# Fitting a helical minibinder to a TFIIB cyclin-like domain

How do you cover a patch of aliphatic and aromatic side chains while also accommodating the charges and backbone groups around it? That is the problem posed by our target, a transcription factor TFIIB cyclin-like domain-containing protein from flowering plants (Mesangiospermae), possibly a single domain of it. Every structure and binding outcome here is computed, with none measured.

Here is the target: MFVWNKSITPCRRSTISVAAAVIYIISQLSDERKLLKDISLATGVAEGTIRNSYKYLYPYVSRLIPSWYAKEEDLKNLSSP

And here is our starting minibinder, 72 residues long: SEEEEIIAELIKLLKEMGADDPEEMKELLKLIIEVIKKLPKIVKDSKSPKEREKLLKAAAHIVKRMFEIFFQ

Backbone model:
């Protein structure tokens, strides 16, 4: 279980729920955007759990996403948590 | 396979970034493995092999950057 030393996940998060949130971000920035429901079904992680991890990553997306994958203007395509 | 090569490169990069604590390395590897296992299921044959590799590499960089931001 990940214990983050910054305030991103104040309760301990499971590895798979963080992984699912990462996958959700990648999918939203791809040509073939998947619904949160689709990510949930594929990963076995409840939608609410994915959304919670996504909420904590969302403020950092400009620093998390490599520029060769998505430009700053494309980050506007991300759903609000 | 390409996934195995990406995993090996990620392990090397994480060690270079200072992930030398065995427990932190174990947790980071688990996260990377889960992403690599789940992402292809979602992007199946909707993408060419080259596009799938691009998505996997993006996932790897995001995980690495999460470590840089939150673990110092």
């Amino acid at each position: 279980m990940f214990v983050w030393n910054k305030s991103i996940t104040p309760c301990r998060r499971s590895t798979i729920s963080v992984a699912a949130a990462v996958i959700y971000i990648i999918s939203q920035l791809s040509d073939e955007r998947k619904l949160l429901k689709d990510i949930s079904l594929a990963t076995g992680v409840a939608e609410g759990t994915i959304r919670n991890s996504y909420k904590y990553l969302y403020p950092y997306v400009s620093r998390l996403i490599p520029s060769w994958y998505a430009k700053e203007e494309d980050l506007k395509n991300l759903s609000s948590p | 396979s390409e996934e195995e090569e990406i995993i090996a490169e990620l392990i090397k990069l994480l060690k270079e970034m200072g992930a030398d604590d065995p427990e932190e390395m174990k947790e980071l590897l688990k996260l990377i493995i889960e992403v690599i296992k789940k992402l292809p299921k979602i992007v199946k044959d909707s993408k060419s092999p080259k596009e799938r590799e691009k998505l996997l590499k993006a996932a790897a960089h995001i995980v690495k950057r999460m470590f840089e931001i939150f673990f110092q």

The binder meets the target mainly through its second and third helices. Each step makes a substitution in the current lead, the best design so far.

## Step 1: R65K

We begin on helix 3, where binder Arg65 hydrogen-bonds to the backbone of target Arg63 and Ile65 and rests against Leu64 and Pro66. With lysine, predicted binding is about the same, so we keep arginine. Lysine retains only the Leu64 contact, suggesting that those hydrogen bonds are dispensable here.

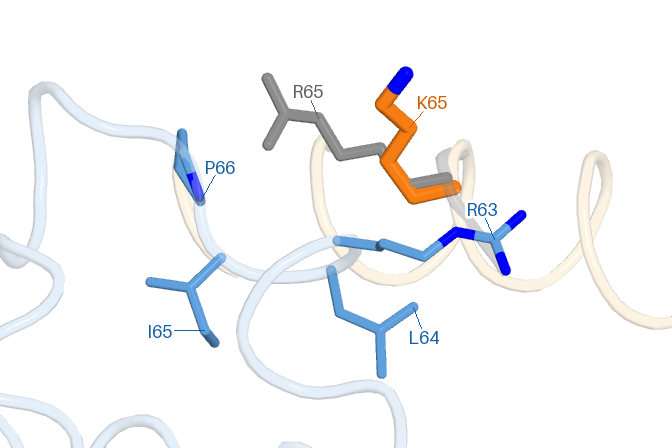
R65K, old side chain gray and new orange, with target Arg63, Leu64, Ile65 and Pro66 in blue. In every panel, a dashed line is a polar contact in that particular model; only those that persist from model to model count as bonds in the text.

## Step 2: A58V

Binder Ala58, on the same helix, lies against target Trp68 and Tyr69. Valine leaves predicted affinity essentially unchanged, and alanine stays. The branched side chain also reaches target Ile26 and Pro66, but binder Leu55 loses Ile26, so the changes may cancel.

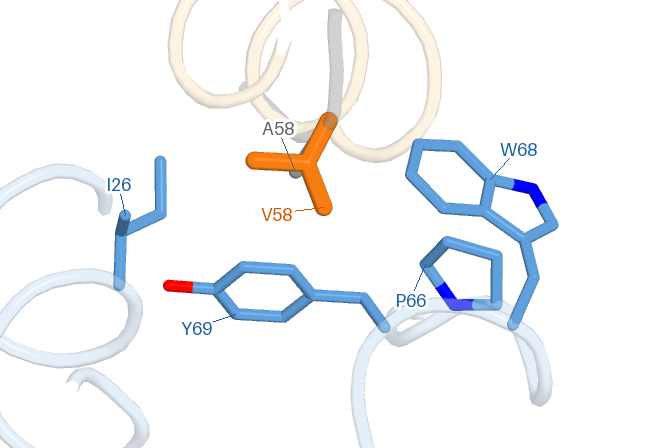
A58V with target Ile26, Pro66, Trp68 and Tyr69.

## Step 3: I69D

Near the end of helix 3, binder Ile69 touches target Tyr60, Arg63 and Leu64. The aspartate version is predicted to bind more weakly and is dropped. It forms a salt bridge with Arg63, which apparently cannot repay the lost hydrophobic packing.

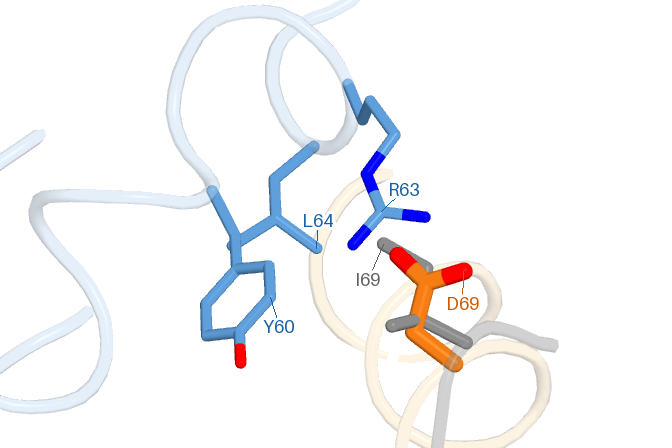
I69D with target Tyr60, Arg63 and Leu64.

## Step 4: F70E

Next door, binder Phe70 leans on target Trp4, Lys6 and Tyr60. Glutamate makes little difference to predicted binding, and the current lead stands. It settles against target Trp4 and Asn5, so a ring seems optional here.

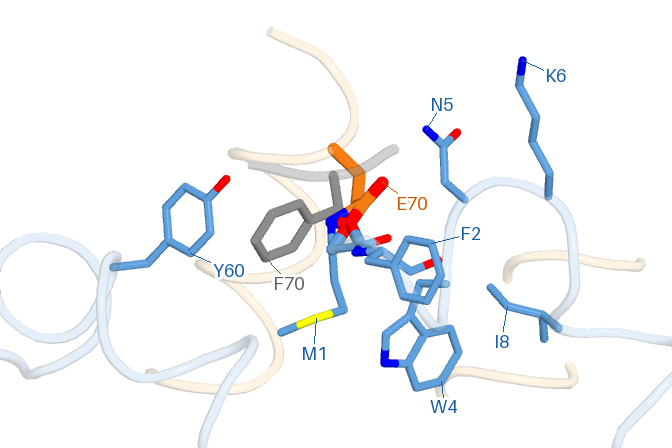
F70E with target residues including Trp4, Asn5, Lys6 and Tyr60.

## Step 5: M66I

Binder Met66 reaches from helix 3 to target Trp4, Val18, Leu57 and Leu64. Isoleucine is predicted to bind about equally well and is not adopted. It keeps only the leucine contacts, which may be enough for this position.

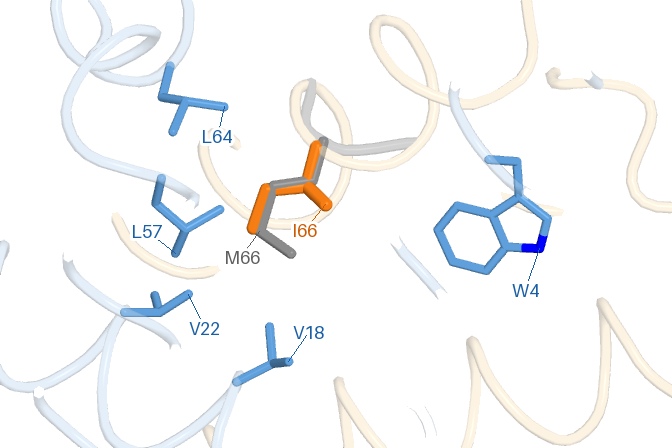
M66I with target Trp4, Val18, Val22, Leu57 and Leu64.

## Step 6: F70Q

We return to binder Phe70 and its target neighbors Trp4, Lys6 and Tyr60. With glutamine, predicted affinity holds level, so phenylalanine remains. Glutamine touches just Trp4, the partner shared by every side chain tried here, and perhaps the one that matters.

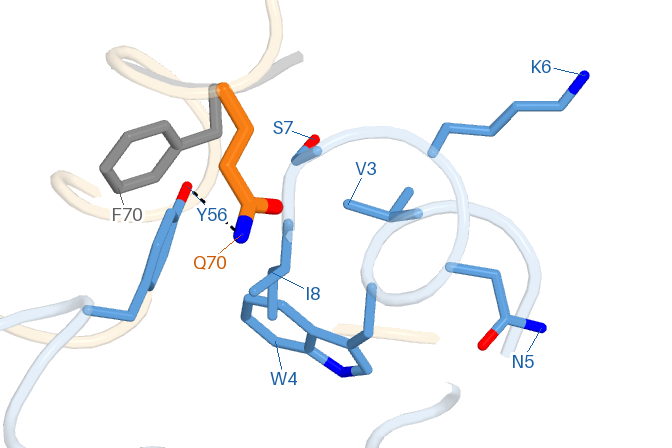
F70Q with target residues including Trp4, Asn5 and Lys6.

## Step 7: I62Y

Binder Ile62, on helix 3, sits among target Val22, Ile26, Leu64 and Ile65. The tyrosine variant is predicted to bind far more weakly, and we discard it. The binder can no longer be placed reliably, so we have no new contacts to read. A large ring with a polar tip plausibly overfills this aliphatic pocket.

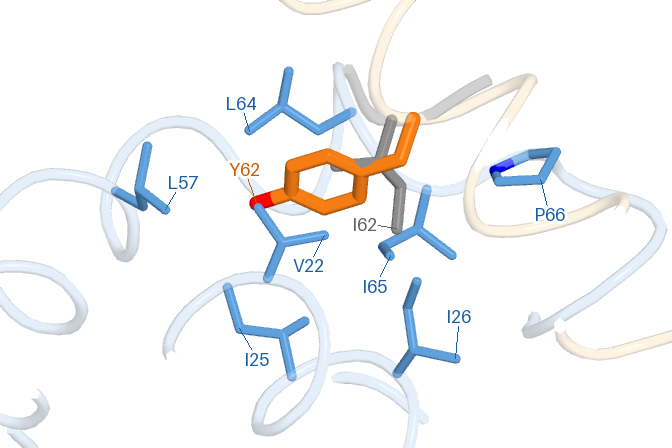
I62Y with target residues including Val22, Ile26, Leu64 and Ile65.

## Step 8: E27R

Over on helix 2, binder Glu27 only grazes target Met1 and Thr15. Reversing its charge has no clear effect on predicted binding, and glutamate stays. Arginine meets target Trp4 and hydrogen-bonds to Thr15, gains possibly offset as binder Arg65 loses its bond to the target's Arg63 backbone.

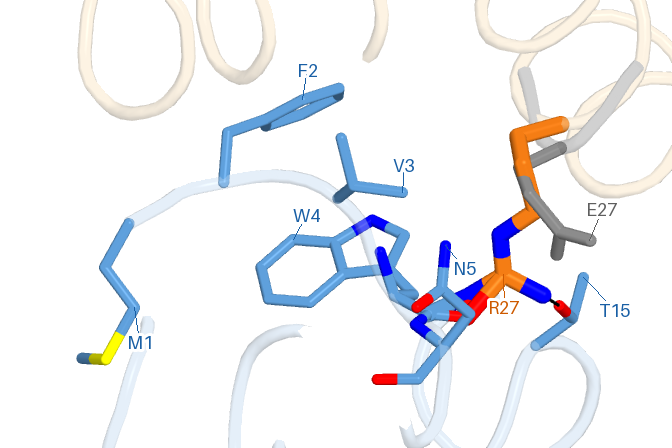
E27R with target residues including Met1, Trp4 and Thr15.

## Step 9: H61D

Binder His61, on helix 3, rests against target Pro66 and Trp68. With aspartate, the design is predicted to bind far more tightly and becomes the current lead.

Aspartate keeps the Pro66 contact and adds a hydrogen bond to Trp68. A compact carboxylate is a good acceptor, which probably explains part of the gain. Helix 2 also adjusts: binder Lys30, Leu31 and Val35 pick up target Thr15, Trp4 and Val22, respectively, while binder Lys38 and Ile42 shed some packing.

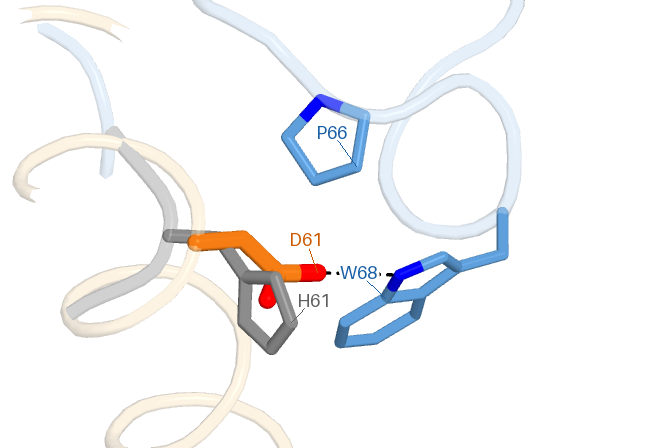
H61D with target Pro66 and Trp68.

## Step 10: E27S

In our new lead, binder Glu27 hydrogen-bonds to target Thr15. Serine is predicted to bind much more weakly, so we leave it behind. It scarcely reaches Thr15, and binder Leu31 and Val35 lose their newly gained contacts. Since arginine made that bond and was tolerated in the earlier lead, length may matter more than charge.

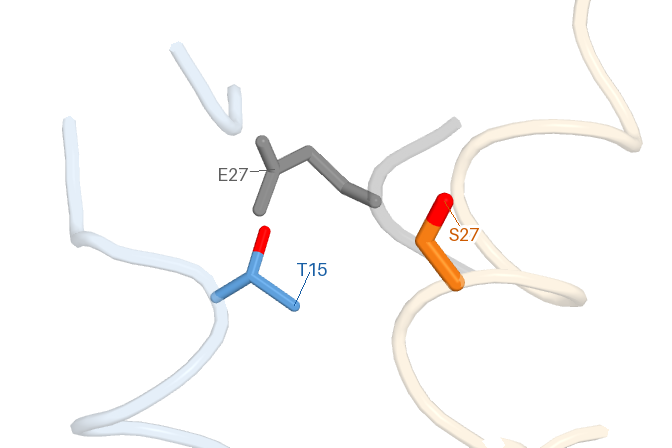
E27S with target Thr15, the old binder laid onto the new pose.

## Step 11: K47A

Lys47, in a binder loop, brushes target Asp31 and Glu32. Predicted binding is far weaker with alanine, and lysine is retained. Alanine makes no lasting contact, the binder shifts, and its Glu27 and Lys30 let go of target Thr15. Attraction to the acidic pair may help orient the binder, though such faint contacts hardly explain so large an effect.

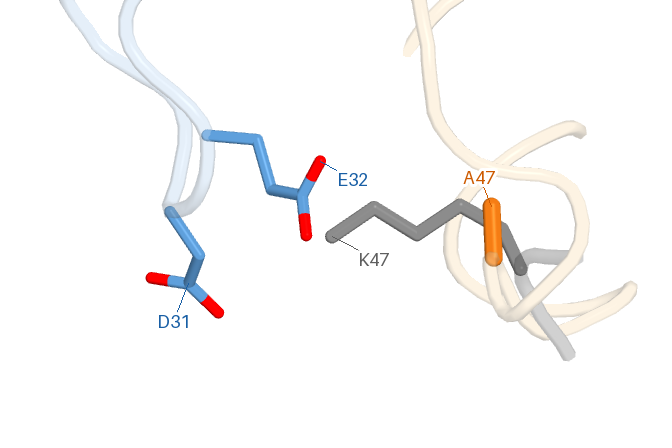
K47A with target Asp31 and Glu32.

## Step 12: I69F

We revisit binder Ile69, beside target Tyr60, Arg63 and Leu64. The phenylalanine version is predicted to bind far more weakly and is set aside. The ring keeps Tyr60 and Arg63 but, like aspartate, misses Leu64, and helix 2 loses contacts with target Thr15 and Trp4. Shape seems to count here as well as hydrophobicity.

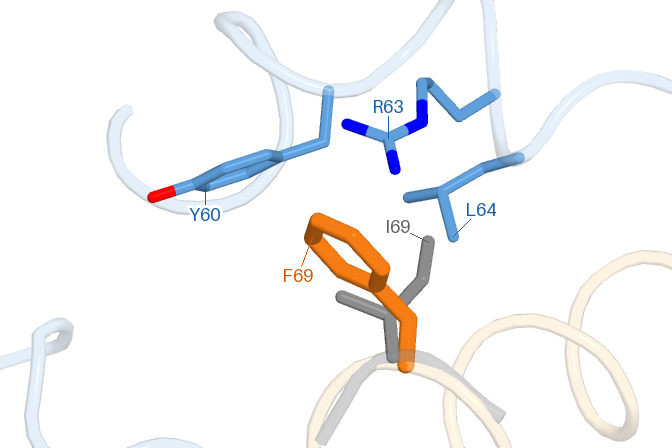
I69F with target Tyr60, Arg63 and Leu64.

## Step 13: K54R

Binder Lys54, on helix 3, lies along target Tyr69. Arginine is predicted to bind more tightly, and the current lead now carries K54R/H61D. It preserves that packing and adds a hydrogen bond to the Tyr69 backbone, probably helped by its longer reach. Binder Glu34, Val35 and Ile62 also gain contacts, with target Ala19, Ile23 and Val22, respectively.

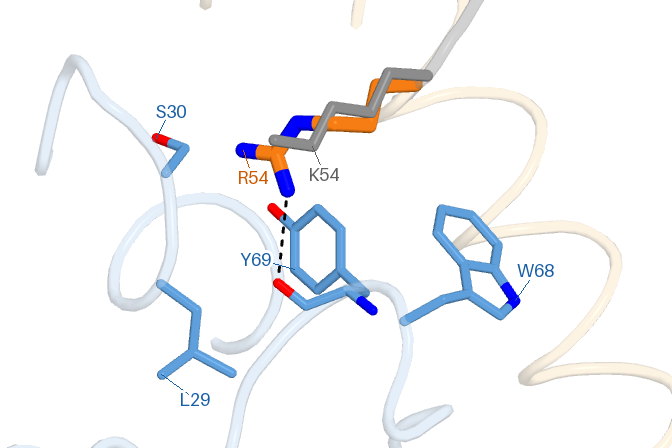
K54R with target Leu29, Ser30, Trp68 and Tyr69.

## Step 14: D45T

Binder Asp45, late in helix 2, has no consistent target partner. With threonine, predicted affinity stays about where it was, and so does the current lead. Threonine touches target Glu32 and hydrogen-bonds to it through both backbone and side chain, while binder Ile62 loses target Val22. The new bonds may do little more than replace bonds to water.

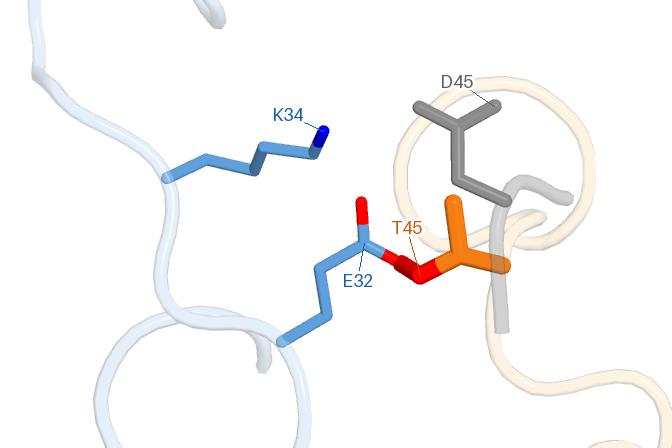
D45T with target Glu32 and Lys34.

## Step 15: A58G

Binder Ala58 still presents its methyl group to target Trp68 and Tyr69. Without it, the design is predicted to bind far more weakly, so we keep alanine. Glycine only skims those rings and target Ile26 and Pro66. Given that valine was tolerated earlier, the likely costs are lost packing and a less stable helix.

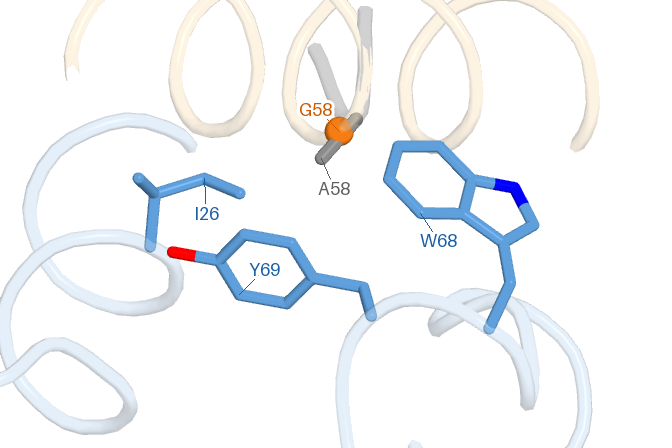
A58G with target Ile26, Trp68 and Tyr69.

## Step 16: D61L

Binder Asp61 touches target Pro66 and hydrogen-bonds to Trp68. Leucine brings much weaker predicted binding and is not kept. It holds Pro66 but cannot make the hydrogen bond, and binder Glu24 loses a salt bridge to target Lys6. Histidine also lacked the Trp68 bond, supporting the idea that it underlies aspartate's advantage.

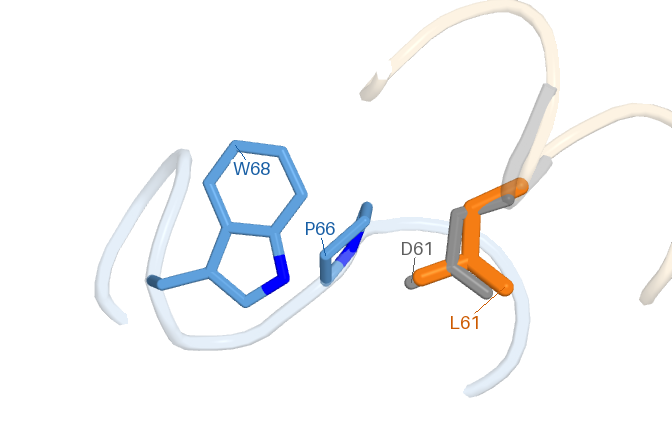
D61L with target Pro66 and Trp68.

## Step 17: A59E

Binder Ala59, on helix 3, makes glancing contact with target Ile26. The glutamate variant is predicted to bind far more weakly, leaving the current lead in place. Glutamate presses against Ile26, probably at the cost of stripping water from its charge. The salt bridge from binder Glu24 to target Lys6 disappears here too.

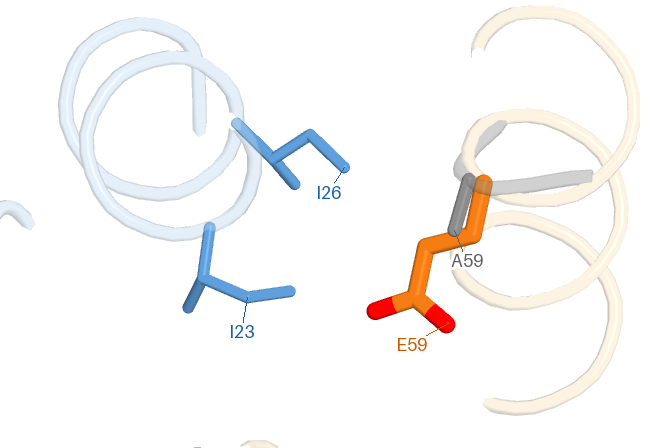
A59E with target Ile23 and Ile26.

## The resulting design: K54R/H61D

Our best design carries K54R/H61D. Its interface is modelled with confidence, and it is predicted to bind far more tightly than the starting binder.

Here is its sequence: SEEEEIIAELIKLLKEMGADDPEEMKELLKLIIEVIKKLPKIVKDSKSPKERERLLKAAADIVKRMFEIFFQ

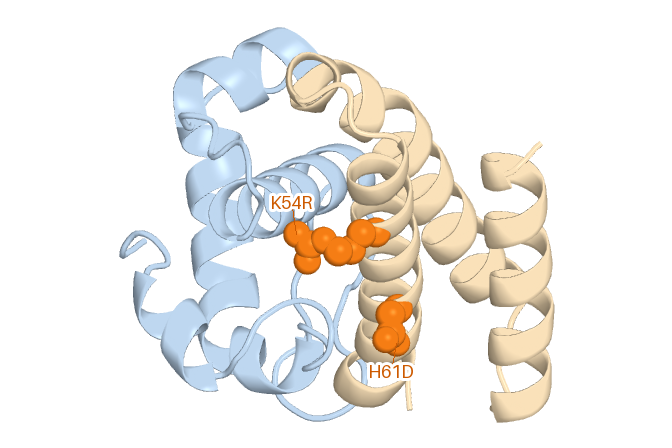
The final complex, target pale blue and binder pale orange, with the K54R/H61D side chains as orange spheres.

So what does this target want? The predictions favor a closely fitted hydrophobic center. Binder Leu31 and Val35 cover the target helix around Ala19, while binder Ile62, Met66 and Ile69 span the surface from target Val22 to Leu64. Isoleucine is preferred at 62 and 69, and position 58 suits a small nonpolar side chain, alanine or valine.

Around that center, they favor polar groups with suitable reach: aspartate at 61 for target Trp68, arginine at 54 for the target's Tyr69 backbone, a long hydrogen-bonding side chain at 27 for target Thr15, and lysine at 47 near target Asp31 and Glu32. Binder positions 45, 65, 66 and 70 tolerate the substitutions tried, without predicted gain.

They disfavor aromatic bulk at 62 or 69, acids against nonpolar surface at 59 or 69, glycine at 58, leucine at 61, and short side chains at 27 or 47.